Fitting a two-helix minibinder to an acetyltransferase

The surface covered here belongs to a ribosomal protein S18-alanine N-acetyltransferase from a Kordiimonadaceae bacterium. It spans two helices and the neighboring strands and loops, mixing hydrophobic side chains with charged, mostly acidic ones. The binder has 63 residues. Every structure and binding effect below is computed, not measured.

Target: MIKTPKIIVDVMGVESTRILAEIYSEAFKNMPEQKWGFSELFELFSIRETISFVICLDAKPIGFALLRILADEGEIITFCILPKWCNNGYGKILLERIVDILKKRSIKKLFLEVRENNKVAIKLYNNCSFKVIGRRKKYYKNNQAEKIDALVMQYQFIK

Starting binder and first lead: NMANMSKAALKALMSILRAILKAIKEASSSTSDKDEKRELEELFEAVNELFEEAYREFRKALQ

Here is the predicted structure of the unmutated complex.
């Protein structure tokens, strides 16, 4: 008998706030500059057309993406997979399901911003057909007040 | 005791809790009173704990 892990991606709204907060806290527990908790996530859902995609492995939430949809364009605000499950292909699965769902919603473009030094995430996005379309100079700060450029990457949907 | 609930009951519970959470969020967004906003967020958080428990049990029941 072969056990096949069951992977589900759920689309949610503000009801996901606690689930997201728990994943975020665990994913960034060793990064005190990452300070989003329940209240910050709760307030992000005050902005209209904010939705979440939650990826579950065998009934356990292991990651999420938080998106903002405006007209026919989407923006990935946050994307994380729990460290235990990183580099196992779950980030790619989540991105592919997001693209599939947004295609059905007639979205034409999906954007994100990523720190230029986040090589792992940039490689993931490139492998999912996102392309660099711009750069924002000195956008992020590190712990030493040094500013880091942001890359703007885009997935272009085919009509 | 949600571990003993059927898939259908859990699904119905999740639907009810989702509606309650949305109503609380709407009320929080409609008030300018800082004390009232704090109370509504605390209520939201408590109900959201129940939603998460129902969600996890529902997912277990589908396996």
């Amino acid at each position: 008998m072969i056990k096949t892990p069951k992977i589900i991606v759920d689309v949610m709204g503000v009801e996901s706030t606690r689930i997201l907060a728990e994943i975020y806290s665990e994913a960034f527990k060793n990064m005190p500059e990452q300070k989003w908790g329940f209240s910050e996530l709760f307030e992000l859902f005050s902005i209209r057309e904010t939705i979440s995609f939650v990826i579950c492995l065998d009934a356990k939430p292991i990651g999420f993406a938080l998106l903002r949809i405006l007209a026919d364009e989407g923006e990935i605000i946050t994307f994380c997979i729990l460290p235990k499950w990183c580099n196992n292909g779950y980030g790619k699965i989540l991105l592919e399901r997001i693209v599939d769902i947004l295609k059905k919603r007639s979205i034409k473009k999906l954007f994100l911003e990523v720190r230029e030094n986040n090589k792992v995430a940039i490689k993931l996005y490139n492998n999912c057909s996102f392309k660099v379309i711009g750069r924002r100079k000195k956008y992020y700060k590190n712990n030493q007040a040094e500013k880091i450029d942001a890359l703007v990457m885009q997935y272009q949907f085919i009509k | 005791n949600m571990a003993n609930m059927s898939k259908a009951a859990l699904k119905a519970l999740m639907s009810i809790l989702r509606a309650i959470l949305k109503a609380i969020k709407e009320a929080s967004s409609s008030t300018s009173d800082k004390d009232e906003k704090r109370e509504l967020e605390e209520l939201f958080e408590a109900v959201n704990e129940l939603f998460e428990e129902a969600y996890r049990e529902f997912r277990k029941a589908l396996q």

Problem: Binder K22 only grazes target V14 and E15. Is the K22E variant predicted to improve on the current lead?

Solution: No, it is roughly equal. The glutamate sits near the like-charged target E15, but this position seems too peripheral to matter.

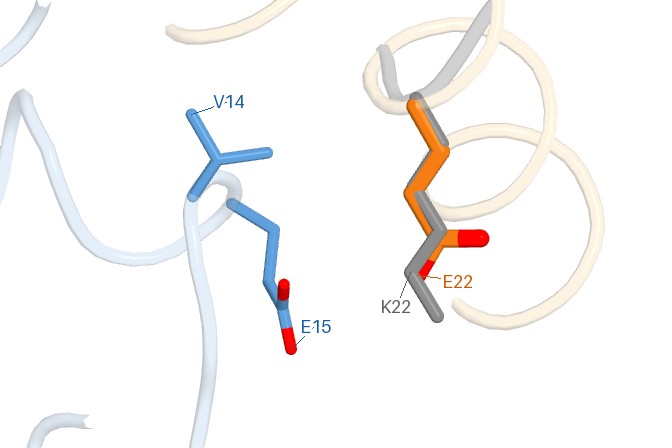
K22E beside target V14 and E15, with the old side chain gray, the new one orange and target residues blue. Dashes in these pictures mark polar contacts in a single prediction; the discussion ignores those that don't recur across predictions.

Problem: Binder E52 lies against target R18 and I19, forming a salt bridge with that arginine despite nearby target E22. How does E52K look for binding?

Solution: Poor; predicted binding deteriorates sharply. The binder adopts another pose, with K52 touching target R68 and F111 and pairing with E73. Reversing the charge may unsettle the original arrangement in this sequence.

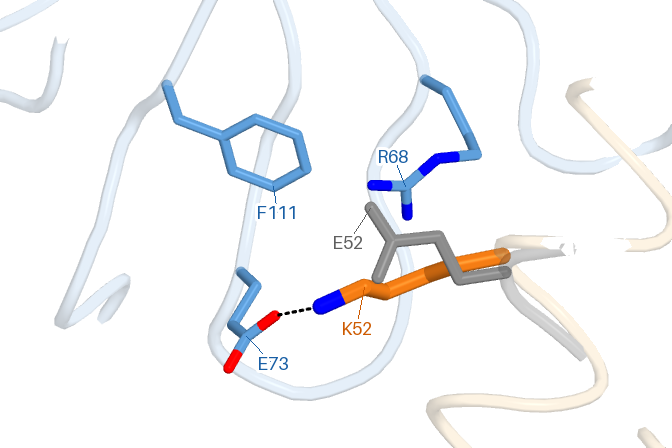
E52K with target R68, E73 and F111, the two binders superimposed.

Problem: Binder R18 rests on target E15 and forms a salt bridge with it. Tighter or looser binding after R18V?

Solution: Much looser, by prediction, with no reliable placement on the target. Valine probably lacks the reach and charge that E15 calls for.

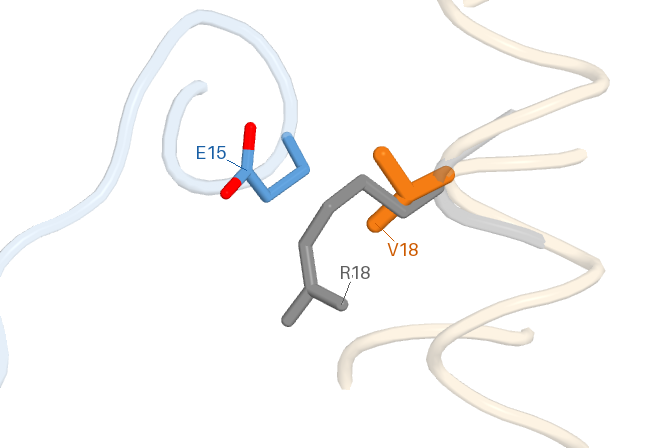
R18V in an overlay with target E15.

Problem: The binder's terminal Q63 touches target D58 and A59 and hydrogen bonds to the D58 backbone. Is Q63W likely to strengthen binding?

Solution: No, it probably weakens it greatly, and no convincing pose emerges. Tryptophan may be too bulky for this loop.

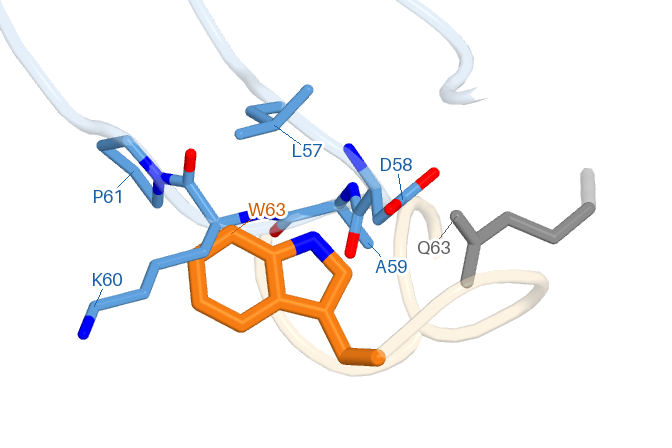
Q63W in an overlay with target D58, A59 and their neighbors.

Problem: Binder S29 brushes target S46, F51 contacts target E15, and E52 pairs with target R18. Do S29D, F51W and E52K together improve on the current lead?

Solution: No, they are a large predicted step backward. The pose shifts, bringing W51 and K52 onto target R68 and leaving D29 without a steady partner. Binder K25 loses its contact with target F45 and its hydrogen bond to S46. E52K, which already moved the binder on its own, is a plausible cause.

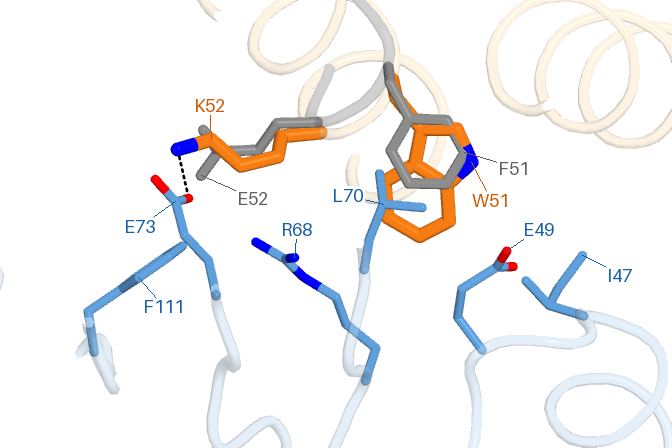
E52K and F51W with target E49, R68, L70 and F111, the two binders superimposed.

Problem: Binder R18 pairs with target E15, and binder E49 touches target R18. Binder K25 lies across target V14, F42, F45 and S46, hydrogen bonding to S46 and the F42 backbone. How do R18P, K25R and E49D look?

Solution: Very poor; the prediction finds no dependable pose. Proline removes a salt bridge and tends to break helices, though the replacements cannot be judged separately.

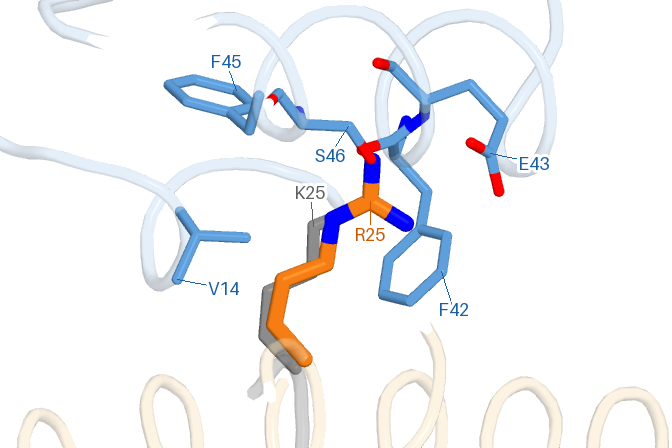
K25R in an overlay with target V14, F42, F45 and S46.

Problem: Binder R56 forms a salt bridge with target E22 and leans on P61. Tighter or looser after R56I?

Solution: Tighter, by prediction, so R56I enters the current lead. Isoleucine keeps the proline contact, and binder K60 now reaches target A59. A compact hydrophobic group may suit this spot better than a flexible charge, whose exposed salt bridge was perhaps worth little.

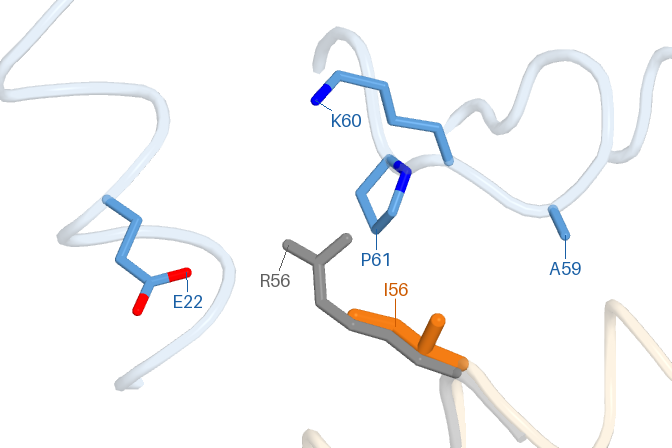
R56I with target E22, A59, K60 and P61.

Problem: Binder L21 touches target E15, and Q63 holds the target D58 backbone. Binder Y55 covers target D10, M12, I19 and C56, hydrogen bonding to D10. Are L21K, Y55F and Q63I likely to strengthen binding?

Solution: No, they probably weaken it severely, leaving the pose uncertain. Losing the polar groups at 55 and 63 could contribute, as could the new charge at 21.

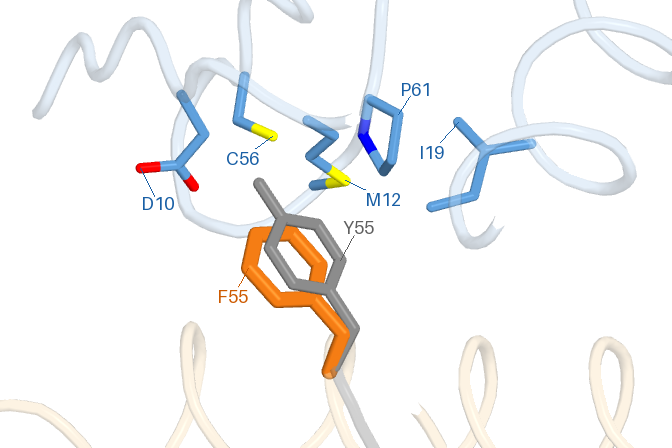
Y55F in an overlay with target D10, M12, I19 and C56.

Problem: Binder S29 skims target S46, K37 has no steady partner, and E49 touches target R18. Is the variant with S29T, K37I and E49D an improvement?

Solution: No, a predicted step backward. T29 settles on target S46, while I37 stays unengaged. Binder D49 and E45 both form salt bridges with target R18, but binder E52 loses its own. Rearranging the acids around this arginine may cost more than it returns.

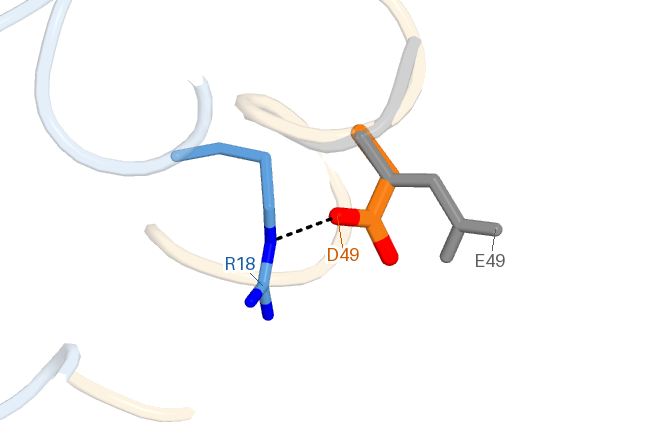
E49D beside target R18.

Problem: Binder E52 still pairs with target R18, close to E22. How does E52K look now that the current lead carries I56?

Solution: Unremarkable, with predicted binding about unchanged. K52 stays on target R18 and I19 and pairs with E22, while binder E45 takes over the arginine. With binder R56 gone, target E22 may be free to accept a lysine, which would explain the contrast with the earlier attempt.

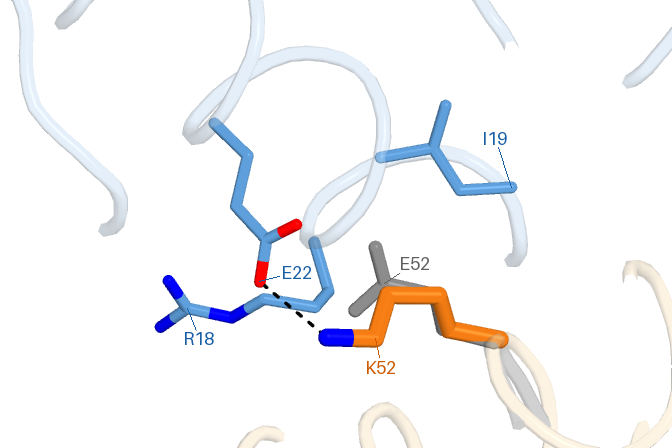
E52K with target R18, I19 and E22.

Problem: Binder R18 pairs with target E15, while binder E49 and E52 contact target R18. Tighter or looser after R18Y, E49D and E52K?

Solution: Far looser in the prediction. D49 pairs with target R18 and K52 with target E22, but Y18 meets target E15 without a salt bridge, and binder K25 leaves target F45. Since this lead tolerates E52K alone, suspicion falls on the other replacements, especially the lost arginine.

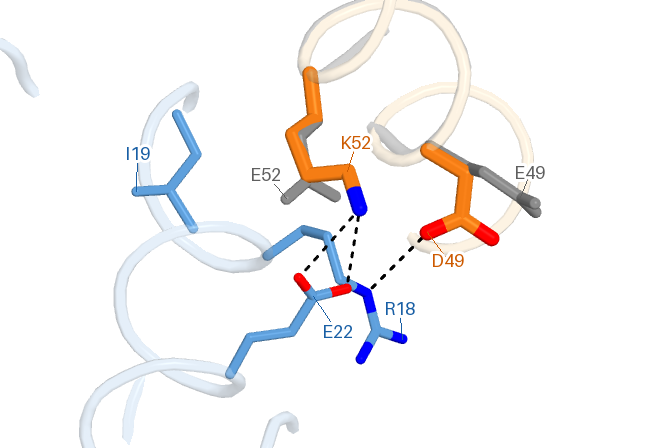
E52K and E49D with target R18, I19 and E22.

Problem: Binder K37 makes no lasting contact, E45 rests on target F38, and Y55 fills the patch around target M12. Are K37M, E45M and Y55I likely to help?

Solution: No, they probably hurt badly, and the binder cannot be placed with confidence. Isoleucine lacks tyrosine's broad ring and its hydroxyl for target D10, a possible reason that this variant does not isolate.

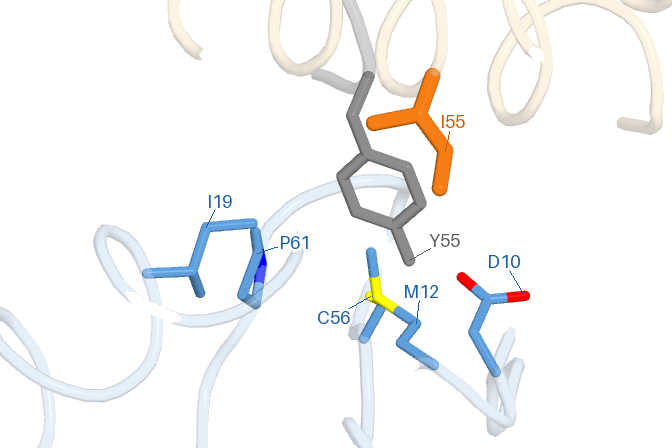
Y55I in an overlay with target D10, M12, I19 and C56.

Problem: Binder N48 contacts target R18 and F38 and hydrogen bonds to the backbone at target E15 and R18. Binder E52 pairs with that arginine, and L62 bonds through its backbone to target K6. Do N48G, E52N and L62M improve on the current lead?

Solution: No, predicted binding falls a long way. N52 hydrogen bonds to target E22 and M62 keeps the backbone bond, but G48 hardly reaches the target. Glycine forfeits asparagine's hydrogen bonds and may loosen the helix, apparently outweighing new contacts elsewhere.

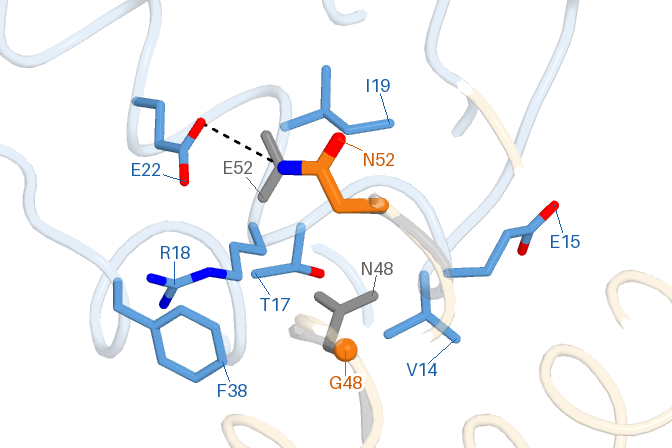
E52N and N48G with target E15, R18, I19, E22 and F38.

Problem: Binder F51 sits against target E15. How does F51W look by itself?

Solution: Unremarkable; predicted binding holds about level. The larger ring also reaches target M12, so there seems to be room but little reward for filling it.

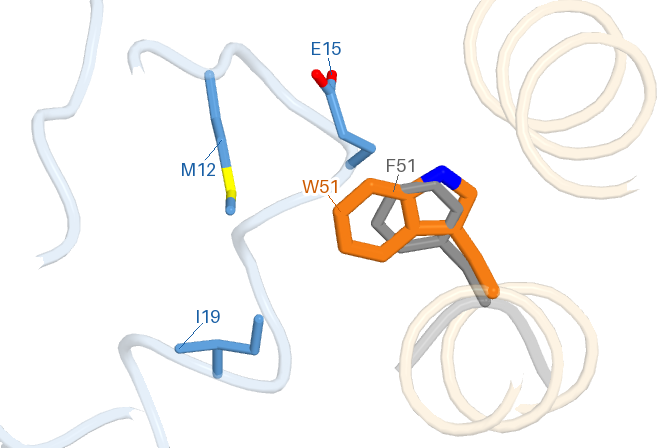
F51W with target M12, E15 and I19.

Problem: Binder Q63 touches target D58 and bonds to its backbone. Tighter or looser after Q63N?

Solution: Neither, really, in the prediction. Asparagine contacts target K6 instead, suggesting that the D58 bond is dispensable when the residue stays small and polar.

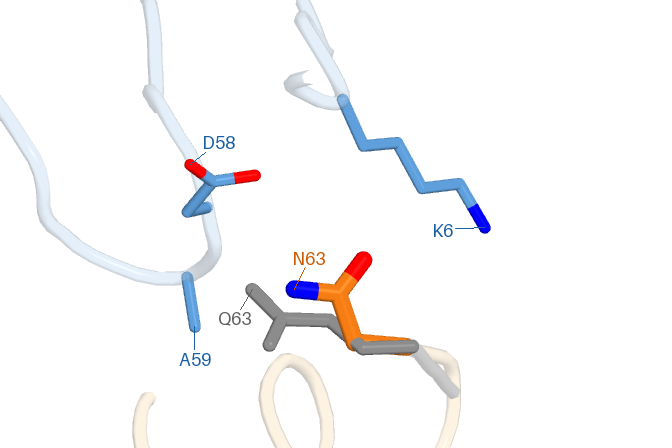
Q63N with target K6, D58 and A59.

Problem: Binder E52 spans target R18 and I19, pairing with the arginine. Is E52Y likely to strengthen binding?

Solution: No, it is probably neutral. Tyrosine touches both residues and hydrogen bonds to target E22. Binder E49 picks up a salt bridge with target R18, which may compensate for the lost one.

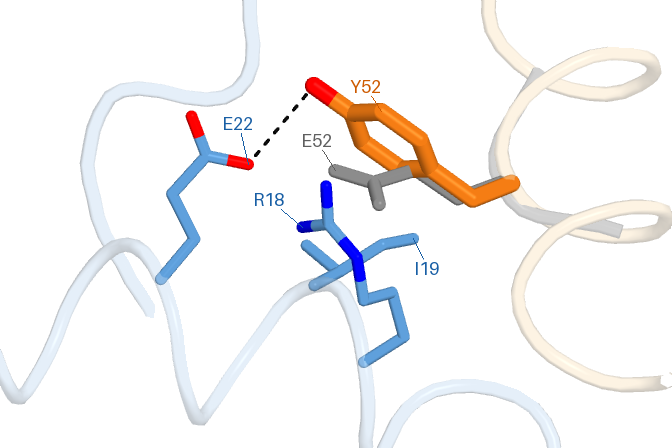
E52Y with target R18, I19 and E22.

Problem: Binder E45 lies on target F38. Is the E45K variant an improvement?

Solution: No, it is predicted to be roughly equal. Lysine keeps the contact, which presumably depends on the side chain's carbon stem more than its charge.

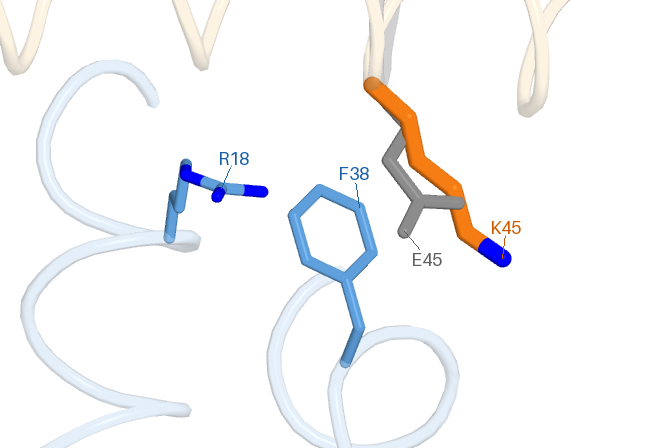
E45K with target R18 and F38.

Problem: Binder S29 grazes target S46, E41 touches target F42 near the like-charged E43, and L62 makes a backbone bond to target K6. How do S29D, E41F and L62S look?

Solution: Promising: predicted binding improves, and all three are kept. F41 nestles against target F38, S39 and F42, D29 hydrogen bonds to target S46 despite nearby E43, and S62 retains the backbone bond. Binder F44 gains target T17, while binder S28 leaves target F42. Trading an acid for a ring beside two phenylalanines is an appealing explanation, but no replacement can take sole credit.

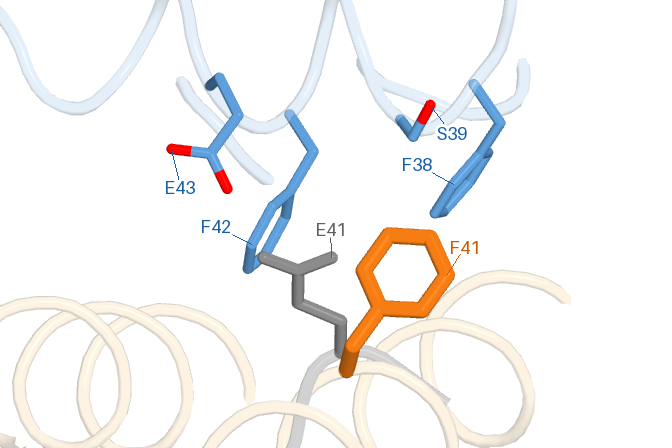
E41F with target F38, S39, F42 and E43.

The best design overall carries S29D, E41F, R56I and L62S. It is predicted to bind far better than the start, with a confidently modelled interface.

Final binder: NMANMSKAALKALMSILRAILKAIKEASDSTSDKDEKRELFELFEAVNELFEEAYIEFRKASQ

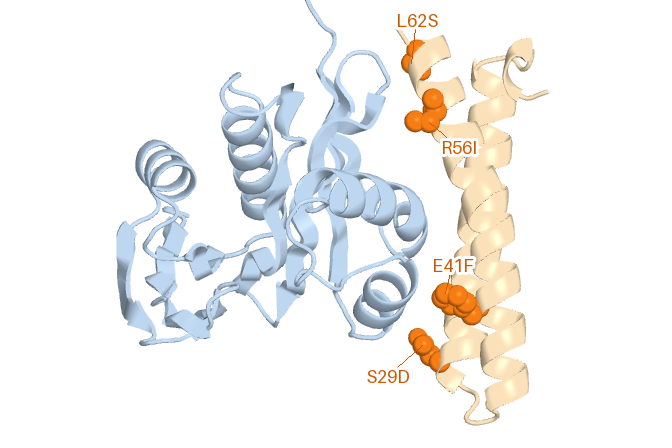
The final complex, with the target pale blue, the binder pale orange and side chains that differ from the start as orange spheres.

The predictions favor a positive charge at binder 18 for target E15, and a compact hydrophobic residue at 56. They also favor keeping binder K25 and aromatic residues at 41 and 44 around target F42, asparagine at 48 for the target backbone, and tyrosine at 55 for target D10 and its hydrophobic neighbors. Support for those choices comes from contacts and combined replacements, so it is less direct.

Target R18 appears to want an acidic partner, though which binder residue supplies it can vary. Binder positions 22, 45 and 51 tolerate the single replacements tried, as does 52 once I56 is present. The predictions argue against a bulky residue at 63, lysine at 52 alongside R56, and combinations that strip binder R18, N48 or Y55 of their polar contacts.